# Designing a minibinder against an IrrE N-terminal-like domain

The target is an IrrE N-terminal-like domain-containing protein from Actinomycetes: MPLVKDIAREAAETVLREHWDGKYPVDPVRIANSLGMKVYLANLAENESGLIVKLPGQSAEIHINRTEPDARQSFTCAHELGHWIERGQQQDNEYSFVDRRDSRAMDAHEWYAEHFAANLLMPARDFIEVYDEGYTDSTLAKYFGVSPAAARSRMRNLGLG

The starting minibinder has 82 residues: MTLKEAENFVDSLPYKGELKEETKKELKEAVRILFKSYNSGEELSEEEKKKVERIILQAVKNSPQALKLKNFFPEEFKKIFQ

Computed backbone of the complex, before any changes:
């Protein structure tokens, strides 16, 4: 059986091939819009990073907590996009889902969304190449538009440093 | 469109969980705020926009169909959800 991380990576690579303008940092809002989704900055509860809602016959909506730092907003958007891709964008099901910073369980669906977001924002080949040029976790974070913690996590996942 | 029609829509929605009556009550408050702007033509204050936004987004967690209130208040929703 294929690993969840590999399925998520392949899905992210397909989305990049089809919807990315080729510029770093990757803009997940632009990609989501290209996929027919709507993305809003919203006033969510303090412990909520994002909300996705889908109604039959309507575009899916991603609402990102506007109080989050920009790099976190980008990662949250990519994460929500991962959940949407995992559910199958061709399915016209009604649902809503809220991501909470403090109570998130690391089940297979969260693992998928985490790997999807990491591969969307920090594609492995380019991340390794930039790392090999001598970038640190802070400069990698700036290049890819993510937090230093996310860049460090990506380094570990790719066996770097 | 009348205030009663919008409030009846709120009553007709499917709600999940034990917070049905609280969610319905808050949605009706949001409807009344939205209707004030709809009826007068005056734009909601920033505080009123934030209040309605939070009520709607909280309600969609329990009743995604609450988002269809935008069909009753399309211009007001555009100004709140940007």
């Amino acid at each position: 059986m294929p690993l969840v991380k590999d399925i998520a990576r392949e899905a992210a690579e397909t989305v990049l091939r089809e919807h990315w303008d080729g510029k770093y940092p990757v803009d997940p809002v632009r990609i989501a819009n290209s996929l027919g989704m709507k993305v809003y900055l919203a006033n969510l509860a303090e412990n909520e990073s994002g909300l996705i809602v889908k109604l039959p016959g309507q575009s899916a909506e991603i609402h990102i907590n506007r109080t989050e730092p920009d790099a976190r907003q980008s990662f949250t958007c990519a994460h929500e996009l991962g959940h949407w891709i995992e559910r199958g964008q061709q399915q016209d099901n009604e649902y809503s889902f809220v991501d909470r910073r403090d109570s998130r369980a690391m089940d297979a669906h969260e693992w998928y969304a985490e790997h999807f977001a990491a591969n969307l924002l920090m594609p492995a080949r380019d991340f390794i190449e930039v790392y090999d040029e001598g970038y640190t976790d802070s400069t990698l974070a700036k290049y890819f538009g993510v937090s230093p913690a996310a860049a460090r996590s990506r380094m570990r996942n790719l066996g770097l440093g | 469109m009348t205030l009663k029609e919008a409030e009846n829509f709120v009553d007709s929605l499917p709600y999940k969980g034990e917070l049905k009556e609280e969610t319905k009550k808050e949605l009706k408050e949001a409807v009344r705020i939205l209707f004030k702007s709809y009826n007068s033509g005056e734009e909601l204050s920033e505080e009123e926009k934030k209040k309605v936004e939070r009520i709607i987004l909280q309600a969609v967690k329990n009743s995604p169909q609450a988002l269809k209130l935008k069909n009753f208040f399309p211009e007001e929703f555009k100004k709140i959800f940007q």

The site spans target strand residues Y40, L41, A42, L51, V53, E61, H63 and Y95 to V98, with loop residues N43, L44, L55, Q58 and E94. The binder meets it with helices 3 and 4 and its C-terminal tail. Every structure and outcome here is computed, not measured. Each design is compared with the parent sequence, meaning the best one so far.

## Helix 3 along the target's strands and loops

Q: Does predicted binding rise after the binder edit K50→L?

A: Yes, it rises. Lysine only grazes target N43, whereas leucine packs against it, probably offering a more compact surface at this edge of the site. Binder E53 loses its packing on target A42, but the edit joins the parent sequence.

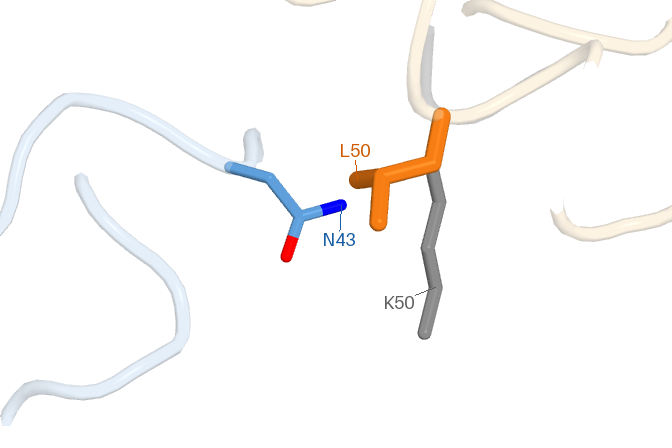
K50→L beside target N43, with the old side chain gray, the new one orange and target residues blue. Here and below, any dashes link polar atoms that lie close in one sampled model; a bond that most other predictions lack is treated as absent in the text.

Q: With L57→E, does modelled binding drop?

A: Yes, steeply. Binder L57 rests on target L44, L51 and H63, and with glutamate the design has no reliable pose. Burying a charge against this largely nonpolar patch is likely costly, so leucine stays.

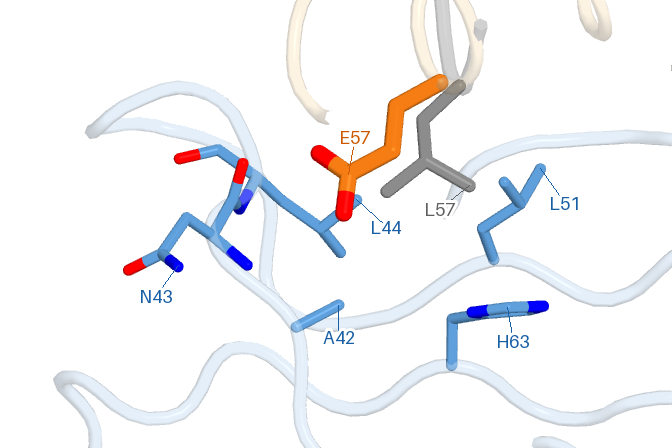
L57→E overlaid on the parent's pose, with target A42, N43, L44, L51 and H63.

Q: Is the predicted effect of K61→E on affinity positive, negative or null?

A: Strongly negative. Binder K61 forms a salt bridge with target E48, hydrogen-bonds through backbone to target S96 and packs on target V98. The variant cannot be placed confidently. An acid here may repel E48 and suit V98 poorly, and the edit is dropped.

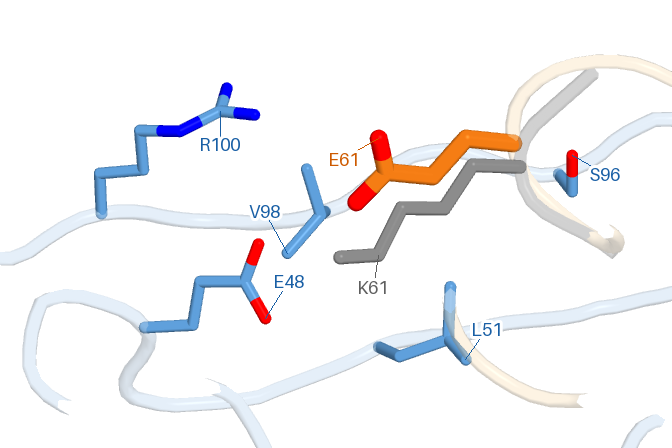
K61→E overlaid on the parent's pose, with target E48, L51, S96, V98 and R100.

Q: Is binding expected to rise after L57→Y?

A: No, it falls, and the pose is uncertain. Tyrosine is longer and more rigid than leucine and carries a polar hydroxyl, so it may fit less well among target L44, L51 and H63. The parent sequence keeps leucine.

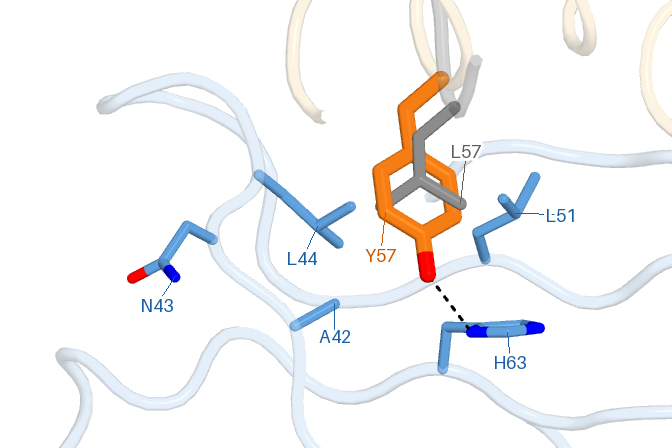
L57→Y with target A42, N43, L44, L51 and H63.

## Where helix 3 meets helix 4

Q: Does the P64→L design lose predicted binding?

A: Yes, a great deal. Binder P64 packs on target E94 and Y95, while leucine yields no trustworthy complex. Proline restricts the backbone and may set the start of helix 4 as well as filling a tight space. It is retained.

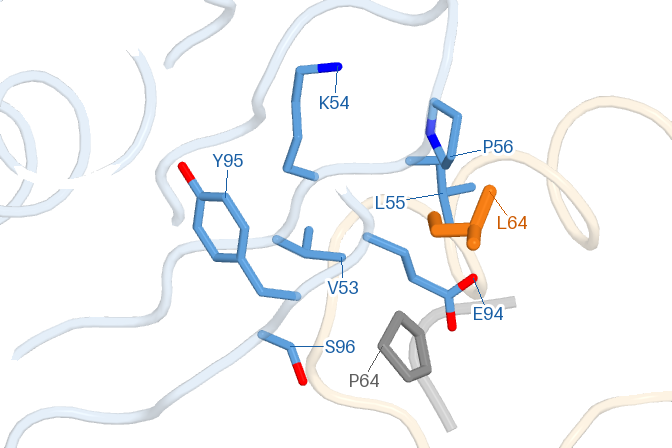
P64→L overlaid on the parent's pose, with target V53, K54, L55, P56, E94, Y95 and S96.

Q: Is Q65→G positive, negative or neutral for computed affinity?

A: Sharply negative. Binder Q65 hydrogen-bonds to target E94 and packs against it, and the glycine design finds no convincing pose. Glycine removes the side chain and tends to loosen helices, either of which could matter. Glutamine stays.

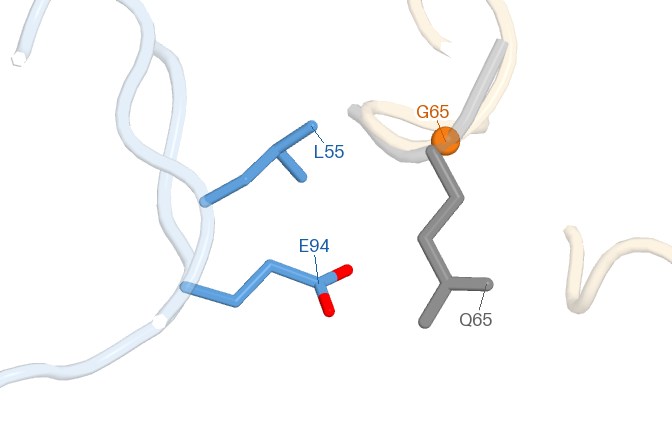
Q65→G overlaid on the parent's pose, with target L55 and E94.

## Helix 3 in contact with the target

Q: Does modelled binding improve after K61→W?

A: No, it falls a long way. Tryptophan cannot reproduce lysine's salt bridge to target E48, and although it is hydrophobic, its rings may be too bulky for the space beside target V98. With no dependable pose, that remains a guess. The edit is discarded.

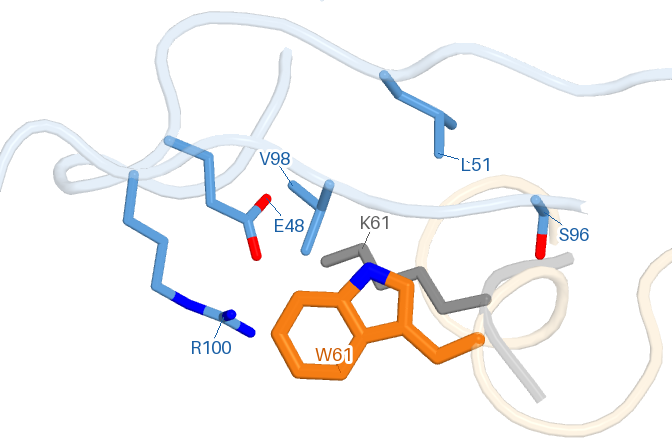
K61→W overlaid on the parent's pose, with target E48, L51, S96, V98 and R100.

Q: With E53→A, is binding predicted to drop?

A: Yes, heavily. Binder E53 packs on target N43 and hydrogen-bonds to both its side chain and its backbone. Alanine lacks the reach and polar atoms for this, which plausibly explains why the design's placement becomes uncertain. Glutamate is kept.

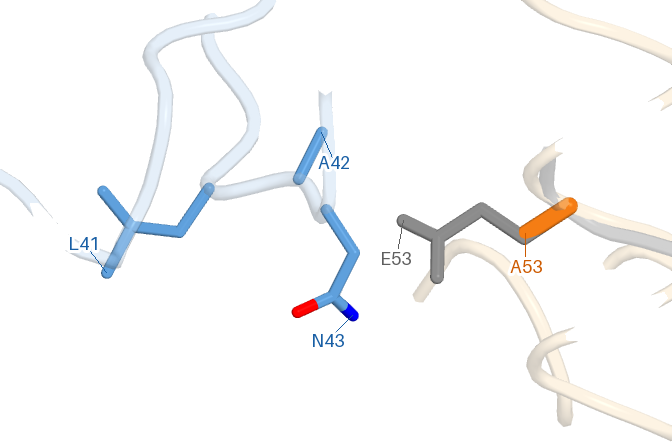
E53→A overlaid on the parent's pose, with target L41, A42 and N43.

## Helix 4 near target L55 and E61

Q: Is the expected effect of K68→H positive, negative or null?

A: Strongly negative. Binder K68 packs on target L55, presumably through its flexible hydrocarbon stem. A short, polar ring may cover that leucine poorly, though the pose is too doubtful to tell. The parent sequence is unchanged.

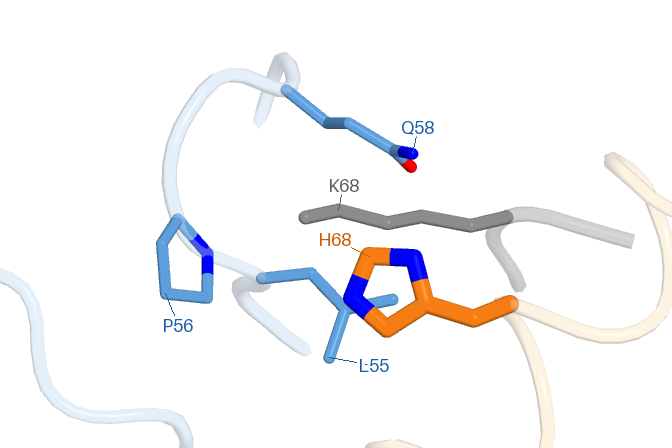
K68→H with target L55, P56 and Q58.

Q: Does predicted binding rise after K68→L?

A: Yes, it rises. Leucine keeps the packing on target L55 and adds target Q58, although binder Q65 stops packing on target E94. Together with the histidine result, this suggests that the position rewards aliphatic surface and needs no charge. The edit is carried forward alongside K50→L.

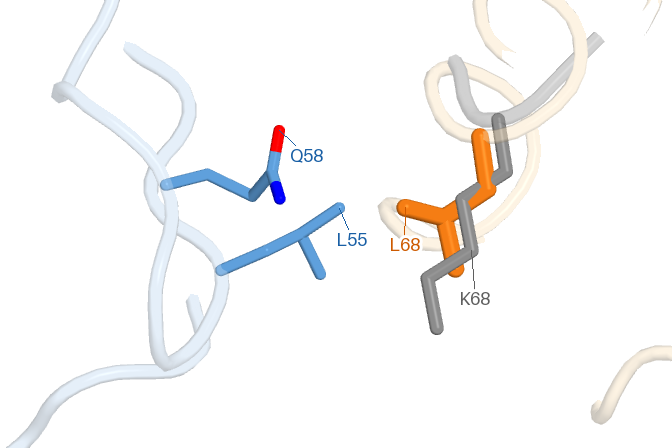
K68→L with target L55 and Q58.

Q: Does computed binding drop in the K70→T design?

A: Yes, severely. Binder K70 forms a salt bridge with target E61, and the threonine design has no credible pose. Short, uncharged and less suited to a helix, threonine probably leaves that acid without a partner. Lysine remains.

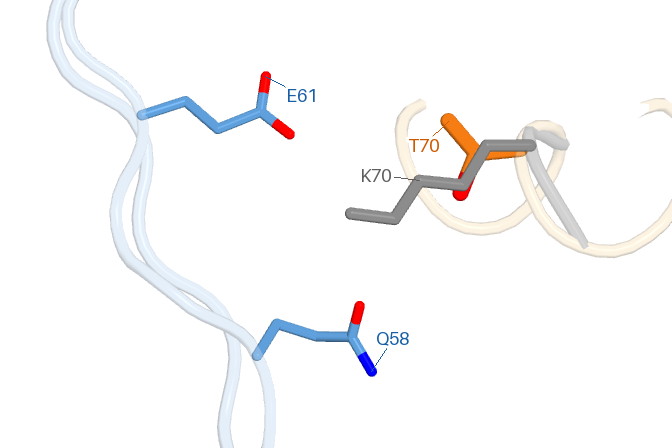
K70→T overlaid on the parent's pose, with target Q58 and E61.

## The target's nonpolar and aromatic patches

Q: Is K61→L positive, negative or neutral for predicted affinity?

A: Positive. In the current parent sequence, binder K61 pairs with target E48 and packs on target V98, but also sits near the like charge of target R100. Leucine gives up both the attraction and the repulsion and packs on target L51, F97 and V98, while binder L57 loses touch with target L44.

The salt bridge therefore appears dispensable when well-fitting packing replaces it, something glutamate and tryptophan presumably cannot supply. The edit enters the parent sequence.

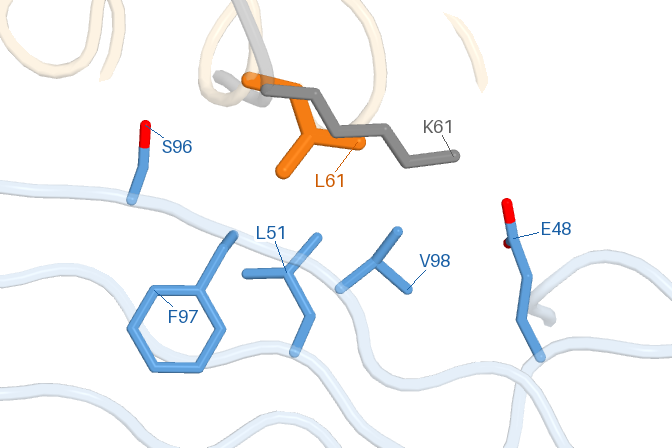
K61→L with target E48, L51, S96, F97 and V98.

Q: Is binding expected to rise after F81→I?

A: No, it falls. Both side chains pack on target Y40 and H63, so the partners alone do not explain it, though a flat ring may suit these aromatics better. Elsewhere, binder P64 gains target S96, but binder L57 loses target L51, binder L68 loses target Q58, and binder Q82 loses its backbone hydrogen bond to target L41. Phenylalanine stays.

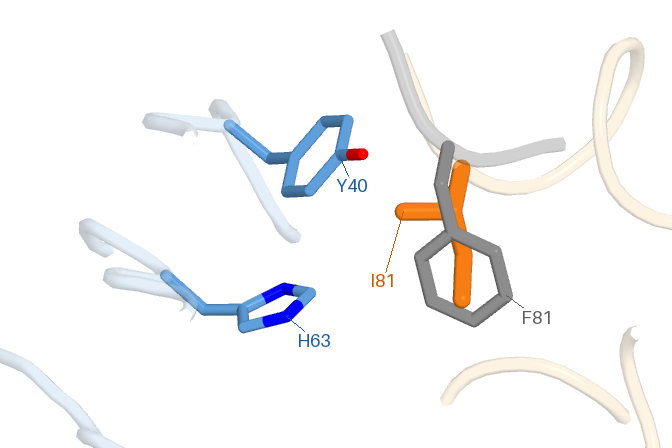
F81→I with target Y40 and H63.

## Helix 3 beside target A42 and N43

Q: With E53→S, does modelled binding drop?

A: Yes, sharply. In this parent sequence, glutamate packs on target A42 and N43 and hydrogen-bonds to N43, which serine scarcely reaches. Binder L67 gains target L55, but binder L57, P64 and L68 lose target L51, L55 and Q58 respectively. Taken with alanine, this suggests that the position needs length as well as polarity. The edit is not kept.

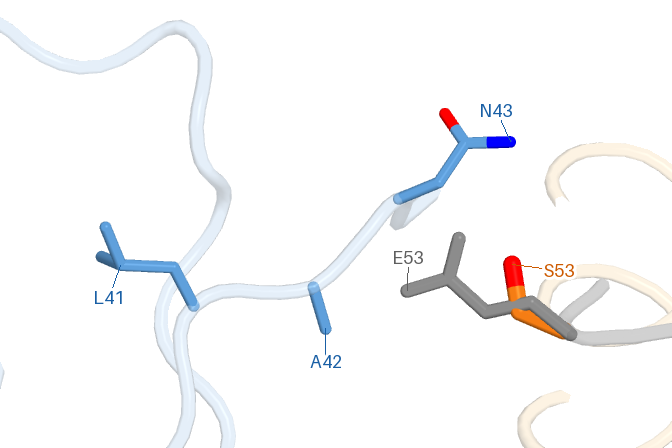
E53→S with target L41, A42 and N43.

Q: On the parent sequence that now carries L50, L61 and L68, is the predicted effect of L57→Y positive, negative or null?

A: Strongly negative. Leucine packs on target L51 and H63, whereas tyrosine packs on target A42, L44 and H63 and hydrogen-bonds to H63. However, its L51 contact is gone, binder F81 leaves target Y40 and H63, and binder L68 leaves target Q58. The larger ring seems to win local contacts at the expense of the wider fit, so leucine stays.

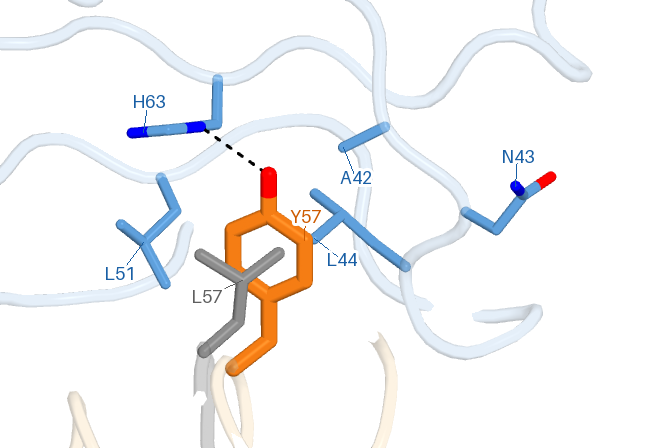
L57→Y with target A42, N43, L44, L51 and H63.

## The whole interface

The best design combines K50→L, K68→L and K61→L. It has a confidently modelled interface and is predicted to bind far better than the start.

Its sequence is: MTLKEAENFVDSLPYKGELKEETKKELKEAVRILFKSYNSGEELSEEEKLKVERIILQAVLNSPQALLLKNFFPEEFKKIFQ

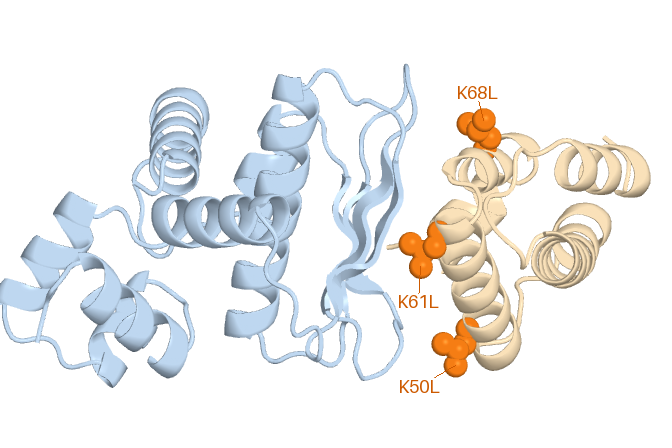
The final complex, with the target pale blue, the binder pale orange and side chains that differ from the start as orange spheres.

The predictions favor medium-sized aliphatic side chains at four binder positions: L50 on target N43, L57 on target L51 and H63, L61 on target L51, F97 and V98, and L68 on target L55 and Q58. They also favor the binder's proline at 64, against target L55 and Y95, and its aromatic F81, against target Y40 and H63.

Around this packing, they favor long polar side chains: binder E53 reaching target N43, binder Q65 reaching target E94, and binder K70 pairing with target E61. Binder V60 and Q82 add backbone hydrogen bonds to target S96 and L41, though neither position is varied here.

The predictions argue against acids or large aromatics at binder positions 57 and 61, leucine at 64, histidine at 68, isoleucine at 81, and short side chains at 53, 65 and 70. Leucine appears to help where a lysine can be traded for closer packing, so long as the polar anchors stay in place.